The starting design was an 84-residue minibinder directed at a DUF427 domain-containing protein from Bradymonadales.

Target sequence: MSLHTSPSQESIWEYPTPPALEPNRRHIRVLVGRTAVADSTRTLRLVHTGHPPHYYIPPEDVRLDLLQSSSHCSFCEWKGVATYFDLRLGSTLIEAAAWTYLRPPRNFQALRDYIAFFPHKVDRCLVDHMSVSPEAQPERGGWITPDLVGPFR

Starting design: GLKKVAKKAEKNYKIKKPTKSALKKAEKMFYRIADSFEEEGIKLTEKQKEKIQQLLIVYYALNLPGEPFIILAGNIIVFKGAPV

This is the structural model for those sequences.
Amino acid sequence: MSLHTSPSQESIWEYPTPPALEPNRRHIRVLVGRTAVADSTRTLRLVHTGHPPHYYIPPEDVRLDLLQSSSHCSFCEWKGVATYFDLRLGSTLIEAAAWTYLRPPRNFQALRDYIAFFPHKVDRCLVDHMSVSPEAQPERGGWITPDLVGPFR
Amino acid sequence: GLKKVAKKAEKNYKIKKPTKSALKKAEKMFYRIADSFEEEGIKLTEKQKEKIQQLLIVYYALNLPGEPFIILAGNIIVFKGAPV
């Protein structure tokens, strides 16, 4: 237990370009209602100048039984083609709630098959006990936590 | 090249005639994107290809910052200046 638990200030403008992956041992959870769709302490954190981080979760820590392939896809110059998943919980369908890179370029090979979630499409995302806010353009998928310093786009 | 598509982009997005340099950049990036989608087994329709080409032309003609970012949601293509 930390006696001095307060968020350190971390400027998103000090992140690298090109983007970098770093191991993350903080507790990542993705929640829809009472369901933990993802729960992990072994994610990869993607940081890029001027953007809040993405958290890429190993598929072993994701409720894959709740994910369905989507026709949605996208292209990133560094990470390649992203494919997307819909999230199904009973009769509820959340379209394009998550994404993955099946064949990332060599510099991002560690990302392969890891899954990231849009914070605006689920009920709650957590980094340890910090609640995540989506970006103003939430389709960018960044996770804003109280320890981050902007400006945020 | 992309000259015919550039005229459509000029009309549809109300931009000035792109420079030869902008068209060359758009063409190069288009083939990178198309090749990447092909490697994933994702077949782009001719309508999707033309839309991507127009958006790339606009992107480079306006000298927008960052890198082009393209989302395909069925027939909808979303262009953003930053990657997911």
């Amino acid at each position: 237990m930390s006696l001095h638990t307060s968020p350190s200030q971390e400027s998103i403008w000090e992140y690298p370009t090109p983007p970098a992956l770093e191991p993350n041992r903080r507790h990542i959870r993705v929640l829809v209602g009472r369901t933990a769709v993802a729960d992990s302490t072994r994610t990869l954190r993607l940081v890029h100048t001027g953007h809040p981080p993405h958290y890429y979760i190993p598929p072993e820590d994701v409720r894959l039984d709740l994910l369905q392939s989507s026709s949605h896809c996208s292209f990133c110059e560094w990470k390649g083609v992203a494919t997307y998943f819909d999230l199904r919980l009973g009769s509820t369908l959340i379209e394009a709630a998550a994404w993955t890179y099946l064949r990332p370029p060599r510099n991002f090979q560690a990302l392969r098959d890891y899954i990231a979630f849009f914070p605006h499409k689920v009920d709650r995302c957590l980094v340890d006990h910090m609640s995540v806010s989506p970006e103003a353009q939430p389709e960018r998928g960044g996770w804003i936590t109280p320890d981050l310093v902007g400006p945020f786009r | 090249g992309l000259k015919k598509v550039a005229k459509k982009a000029e009309k549809n997005y109300k931009i000035k005639k792109p420079t030869k340099s902008a068209l060359k950049k758009a063409e190069k990036m288009f083939y990178r994107i198309a090749d990447s989608f092909e490697e994933e087994g994702i077949k782009l329709t001719e309508k999707q290809k033309e839309k991507i080409q127009q958006l790339l032309i606009v992107y480079y003609a306006l000298n927008l910052p960052g890198e082009p970012f393209i989302i395909l949601a069925g027939n909808i293509i979303v262009f953003k200046g930053a990657p997911v």

The binder lay along the target strand carrying Cys73, Ser74 and Phe75. Its first strand formed backbone hydrogen bonds from Ile70 to target Phe75 and from Leu72 to target Cys73. Its second helix covered Phe75 with Ile33, Ser36 and Phe37 and extended toward target Val81 and Arg103, while its terminal Val84 reached target Lys79, Trp99 and Tyr101. All structures and binding effects described here came from calculation rather than experiment.

## Step 1: S36D

Binder Ser36 rested against target Phe75. With S36D, the design was predicted to rank below the starting one. No reliable pose emerged, perhaps because a carboxylate is costly to bury beside an aromatic ring.

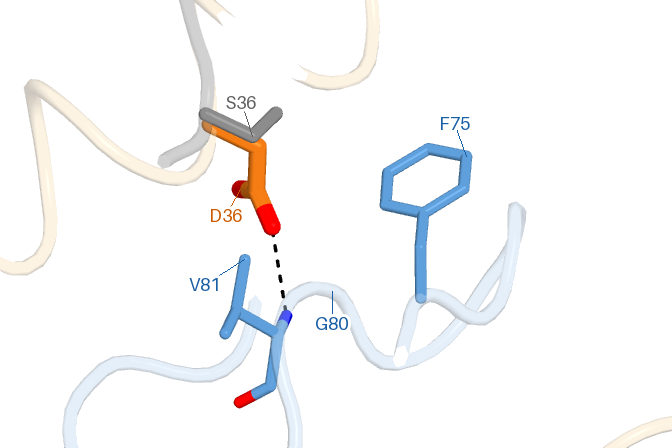
S36D beside target Phe75 and Val81, with the old side chain gray, the new one orange and target residues blue. Here and below, any dashes link polar atoms that lie close in one sampled model; a bond that most other predictions lack is treated as absent in the text.

## Step 2: M29H/E67R

Binder Met29 grazed target Phe75 and Glu77, and binder Glu67 lay against the like-charged Glu77. The prediction for M29H/E67R was poorer binding, with an uncertain pose. Reversing the charge might have relieved repulsion, but any benefit could not be separated from the histidine's effect.

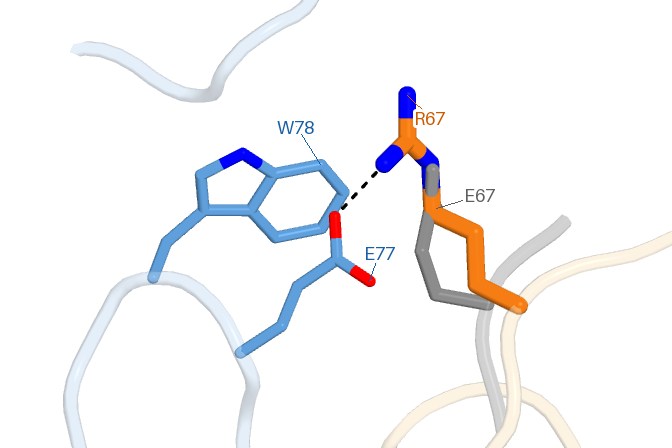
E67R near target Glu77 and Trp78.

## Step 3: E39Y

Binder Glu39 made a backbone hydrogen bond with target Arg103. Following E39Y, modelled binding was reduced and the placement became doubtful. Losing a negative charge near the arginine was a plausible cause.

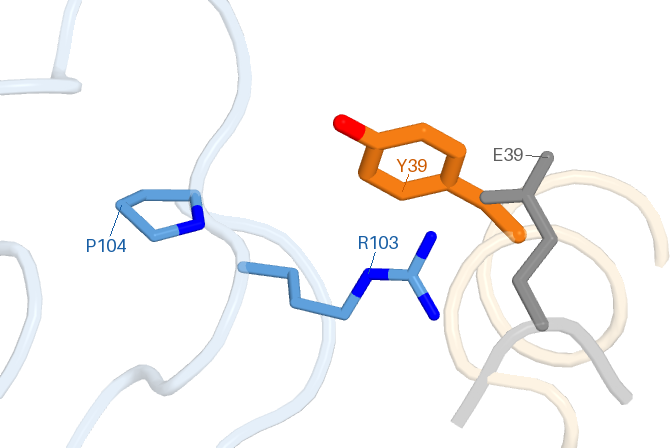
E39Y near target Arg103 and Pro104.

## Step 4: S36M/V84T

Binder Ser36 touched target Phe75, while binder Val84 leaned on target Trp99. When S36M/V84T was introduced, predicted binding was greatly weakened, leaving no dependable pose. Methionine may have crowded the helix face, or threonine may have suited the aromatic contact less well.

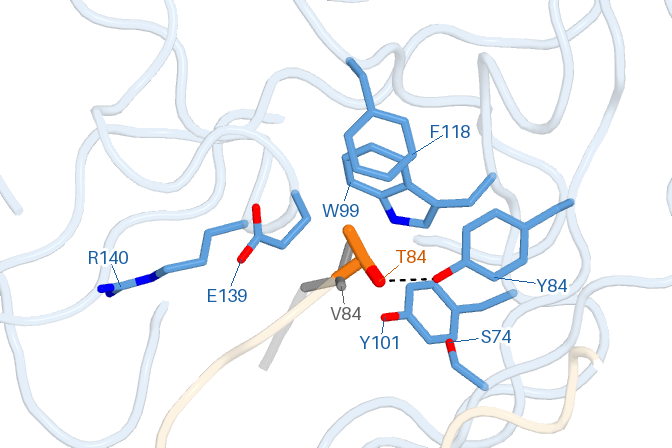
V84T among target Trp99, Tyr101 and Phe118.

## Step 5: I42T

Binder Ile42, in the loop after the second helix, packed against target Cys73. As a result of I42T, computed affinity decreased and the pose was unresolved. The smaller, more polar threonine probably covered the cysteine less effectively.

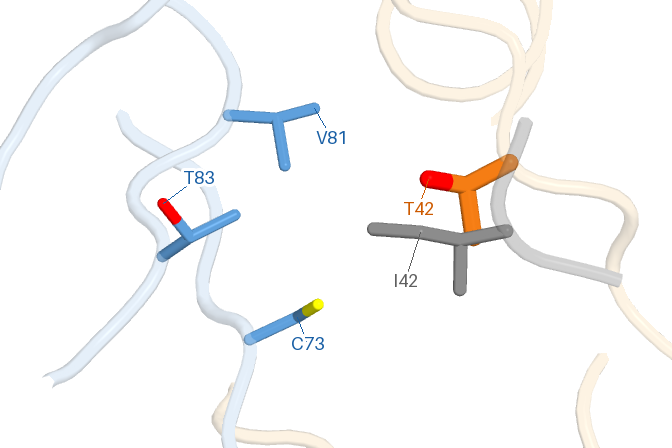
I42T near target Cys73, Val81 and Thr83.

## Step 6: R32K/A82S

Binder Arg32 brushed target Phe75 and Glu77, and binder Ala82 lightly met target His51 and Arg140. The R32K/A82S variant had a predicted affinity similar to that of the starting design. Lys32 packed against Phe75 and formed a salt bridge with Glu77, and Ser82 hydrogen-bonded to Arg140. These polar contacts may only have repaid the cost of displacing water, and the pair was not kept.

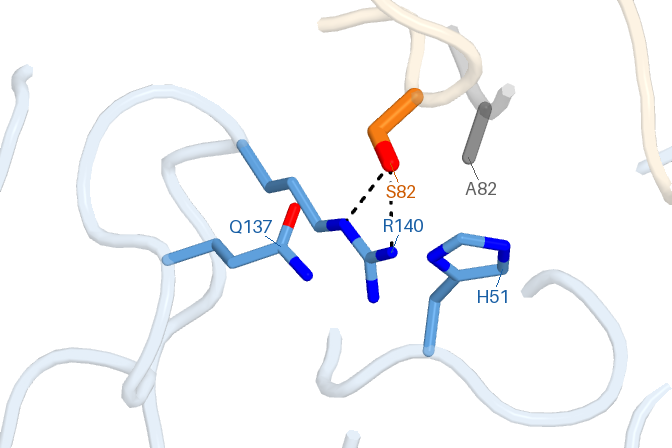
A82S near target His51 and Arg140.

## Step 7: M29Q

Binder Met29 made only glancing contact with target Phe75 and Glu77. With M29Q, the design was expected to rank below the starting one, and it could not be placed with confidence. Such light contacts did not explain the loss, although both replacements tried here were more polar than methionine.

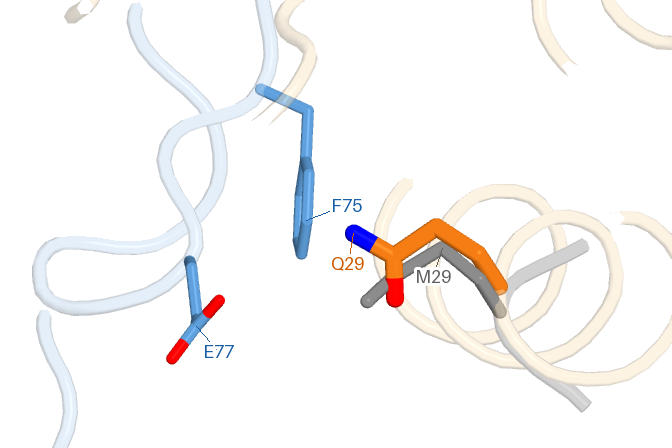
M29Q near target Phe75 and Glu77.

## Step 8: F37L

Binder Phe37 spanned target Cys73, Ser74, Phe75 and Val81. For F37L, the calculation indicated poorer binding and no clear pose. Leucine is still hydrophobic, but its shorter, branched shape may have fitted this patch less well.

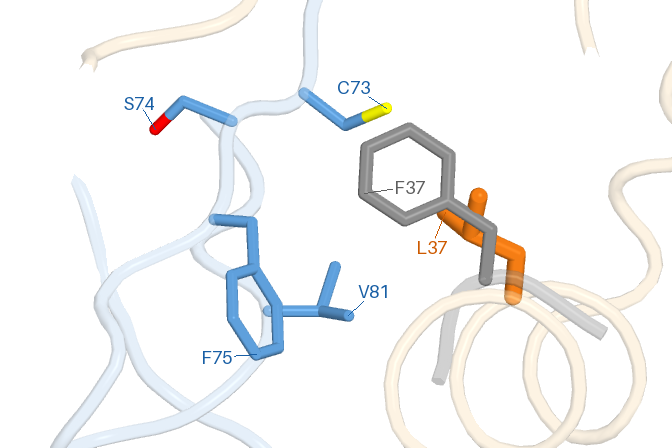
F37L against target Cys73, Phe75 and Val81.

## Step 9: F37N/E39D

Binder Phe37 covered that same patch, and binder Glu39 adjoined target Arg103. Following F37N/E39D, predicted binding was reduced, without a trustworthy pose. Asparagine brought polarity to a nonpolar surface and aspartate shortened the acid's reach, so either could have been responsible.

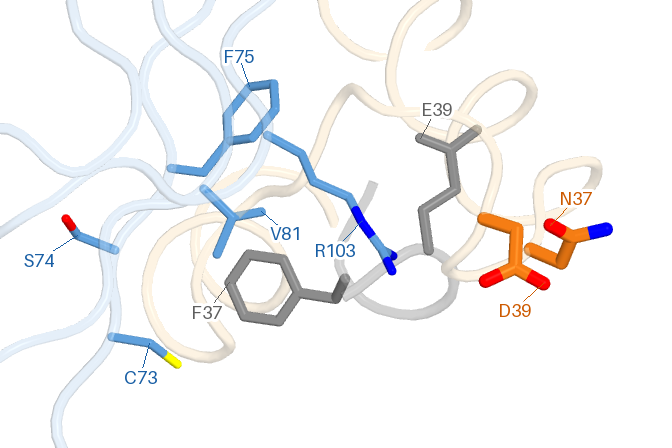
F37N/E39D laid onto the earlier design's pose, near target Cys73, Phe75, Val81 and Arg103.

## Step 10: E40L/P83S

Binder Glu40 lay against target Val81 and Arg103, and binder Pro83 against target Cys76. When E40L/P83S was introduced, modelled binding improved, making this the best design so far.

Leu40 retained both neighbours and added target Leu102, while Ser83 stayed on Cys76. Binder Glu39 gained packing and a salt bridge with Arg103, although binder Phe37 lost contact with Phe75. Leucine plausibly suited this nonpolar surface better than glutamate, but neither mutation was tested alone. Both were carried forward.

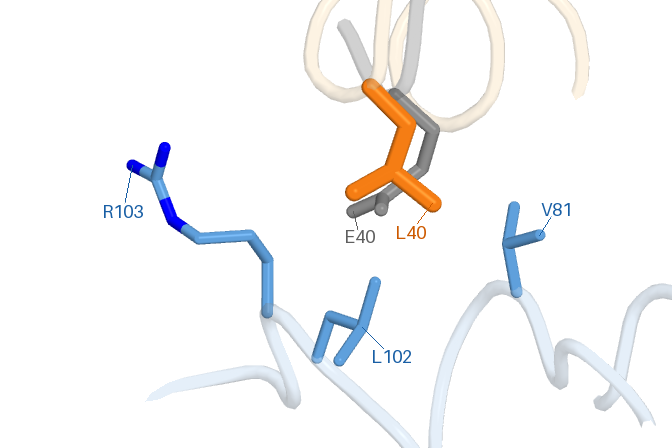
E40L beside target Val81, Leu102 and Arg103.

## Step 11: S21E

Binder Ser21 had no consistent contact with the target. After S21E, computed affinity held at about the level of the best design so far. Glu21 also stayed clear of the interface, which probably explained the tolerance, though binder Glu39 regained its backbone hydrogen bond with target Arg103. The mutation was not retained.

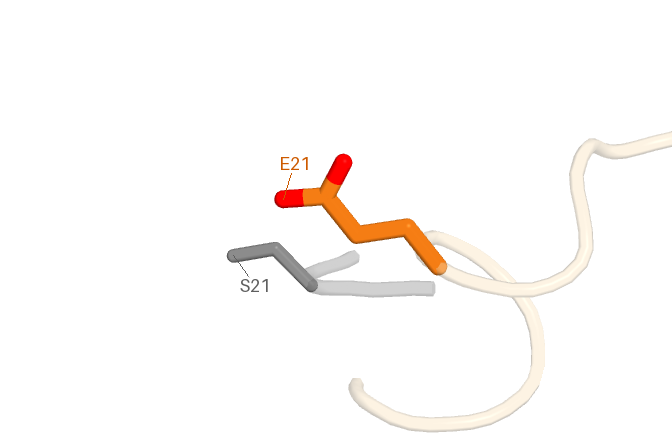
S21E, with no target residue close enough to be drawn.

## Step 12: F37R/I71R

Binder Phe37 now contacted target Cys73 and Val81, while binder Ile71 skimmed target Cys73 and Ser74. The F37R/I71R variant had far lower predicted affinity than the best design so far, and no convincing pose. Either long, charged side chain could have disrupted the packing around Cys73.

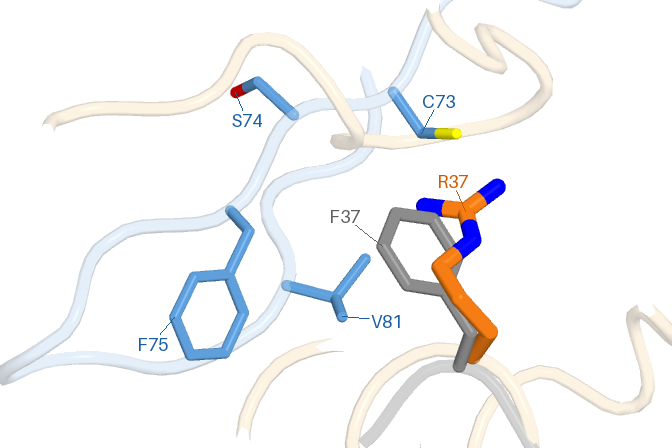
F37R laid onto the earlier design's pose, near target Cys73, Phe75 and Val81.

## Step 13: E39W

Binder Glu39 packed against target Arg103 and formed a salt bridge with it. With E39W, the predicted rank fell below the best design so far. Tryptophan kept the packing but lost the salt bridge. Together with the tyrosine and aspartate variants, this suggested a preference for an acid of glutamate's length.

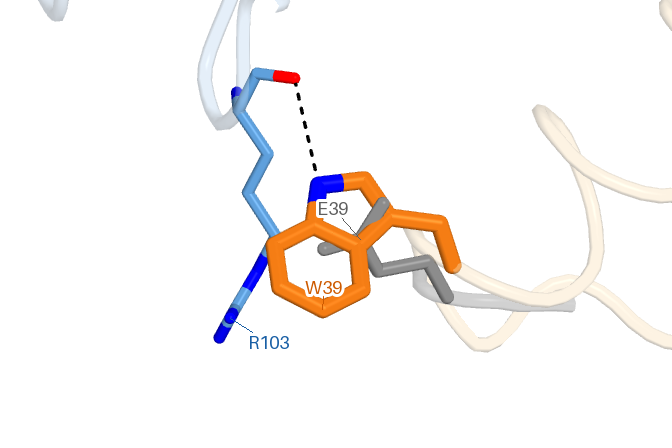
E39W against target Arg103.

## Step 14: F37M/A82N

Binder Phe37 sat on target Cys73 and Val81, and binder Ala82 on target Arg140. The computed result for F37M/A82N was little change in binding, and the pair was not adopted. Met37 preserved both contacts, while Asn82 kept Arg140 and added packing and a hydrogen bond with target His51. Flexible methionine may fit where leucine did not, although the background differed and Asn82 could have masked a loss.

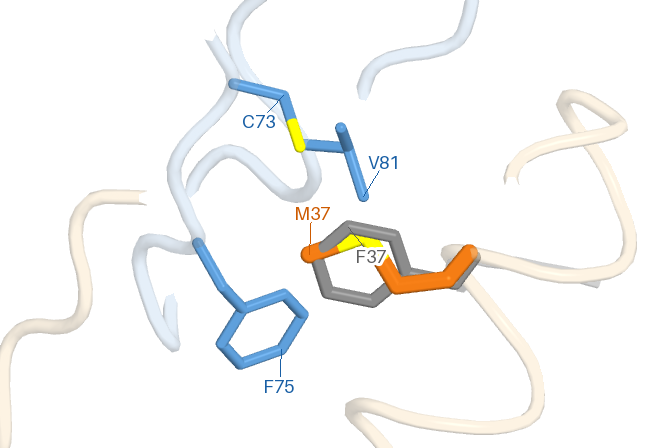
F37M near target Cys73, Phe75 and Val81.

## Step 15: R32E/F69M

Binder Arg32 now touched target Glu77 and hydrogen-bonded to its backbone, and binder Phe69 lay on target Ser74. Following R32E/F69M, predicted binding was sharply reduced and the pose was indeterminate. Repulsion from Glu77 would fit the earlier tolerance of lysine at position 32, but losing the ring at position 69 may also have mattered.

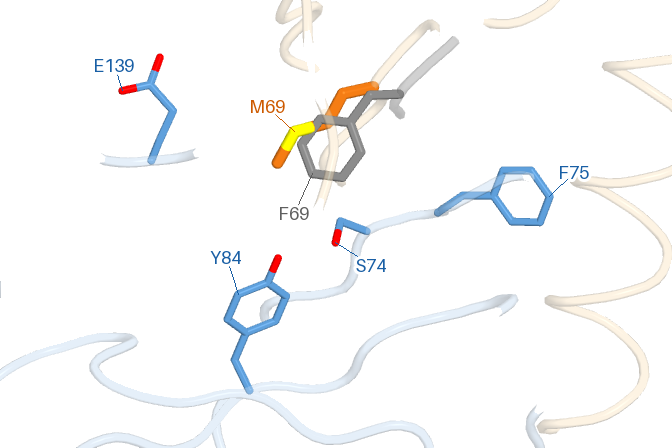
F69M near target Ser74, Phe75 and Tyr84.

## Step 16: I71V

Binder Ile71 only grazed target Cys73 and Ser74. When I71V was introduced, expected binding was essentially unchanged. Val71 contacted target His72, and binder Glu67 no longer had a close like-charge encounter with target Glu77. Valine probably preserved isoleucine's strand-favoring character, but it was not carried forward.

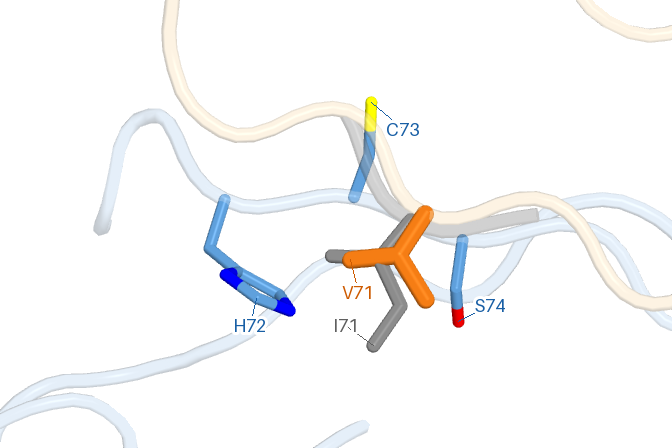
I71V near target His72, Cys73 and Ser74.

## Step 17: S36K

Binder Ser36 still rested on target Phe75. As a result of S36K, predicted affinity dropped steeply, with no credible pose. Acidic, hydrophobic and basic replacements had all featured in poorer designs, suggesting that space here was limited.

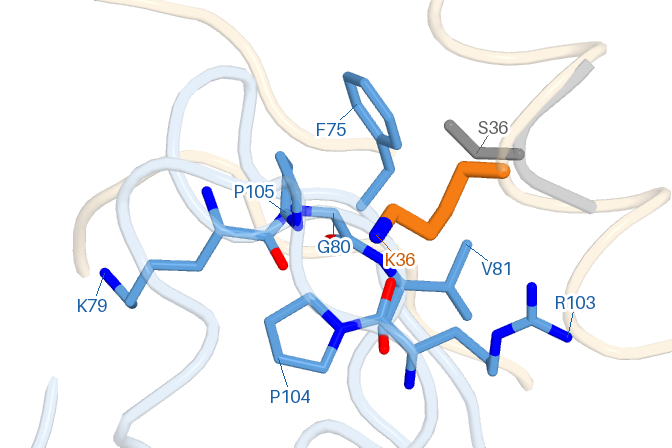
S36K laid onto the earlier design's pose, near target Phe75, Lys79 and Arg103.

## Step 18: I77T

Binder Ile77, on the second strand, had no lasting target contact. The I77T variant had far higher predicted affinity than the best design so far, and replaced it.

The pose shifted. Binder Thr77 hydrogen-bonded to target His72, packed against Ser74 and paired its backbone with Cys73 and Phe75. Binder Asn75 added hydrogen bonds to the backbones of target Ser71 and Cys73, and binder Phe37 regained Phe75. Meanwhile, binder Ile70 lost its pairing with Phe75, and binder Glu67 left target Glu77. Threonine suits strands while offering a hydroxyl, which may have favored pairing through the binder's second strand instead of its first.

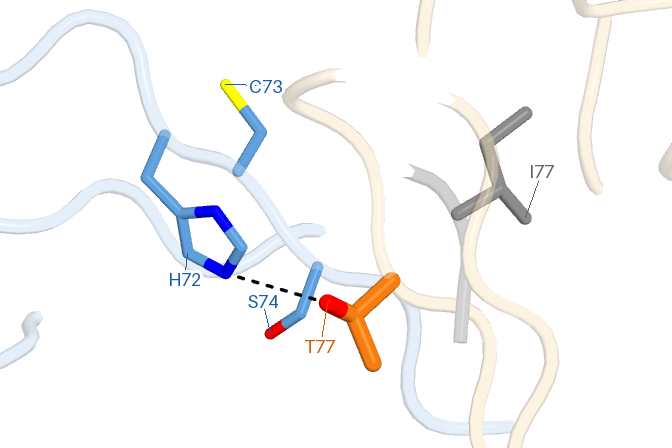
I77T near target His72, Cys73 and Ser74, with the old binder laid onto the new pose.

## The resulting interface

The best design overall carried E40L/I77T/P83S. It was predicted to bind far better than the starting design, with a confidently modelled interface.

Final design: GLKKVAKKAEKNYKIKKPTKSALKKAEKMFYRIADSFEELGIKLTEKQKEKIQQLLIVYYALNLPGEPFIILAGNITVFKGASV

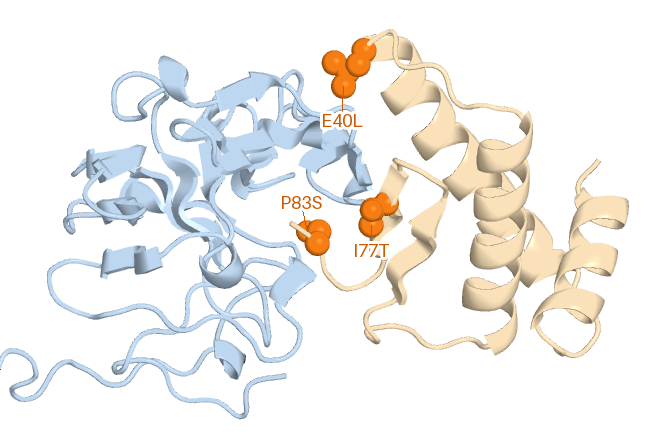
The whole final complex, with the target pale blue, the binder pale orange and side chains that differ from the start as orange spheres.

The predictions favored a binder that pairs a strand with target Cys73 and Phe75, here through binder Asn75, Thr77 and Phe79, with threonine offering a polar partner to target His72. Around target Cys73, Phe75 and Val81, they favored hydrophobic cover from binder positions 33, 37, 40 and 42, with a small residue at 36. At the margins, glutamate at binder position 39 suited target Arg103, and a basic residue at 32 suited target Glu77, which also formed a salt bridge with binder Lys80. The terminal Val84 bonded through its backbone to target Lys79 and Tyr101 and packed against Trp99, Phe118 and Arg140.

The changes to avoid, by these predictions, were larger side chains at binder position 36, polar ones at 29 or 42, leucine at 37 and aromatics at 39. Polar or charged residues at 37 and an acid at 32 also appeared unfavorable, although they were tested only alongside other mutations.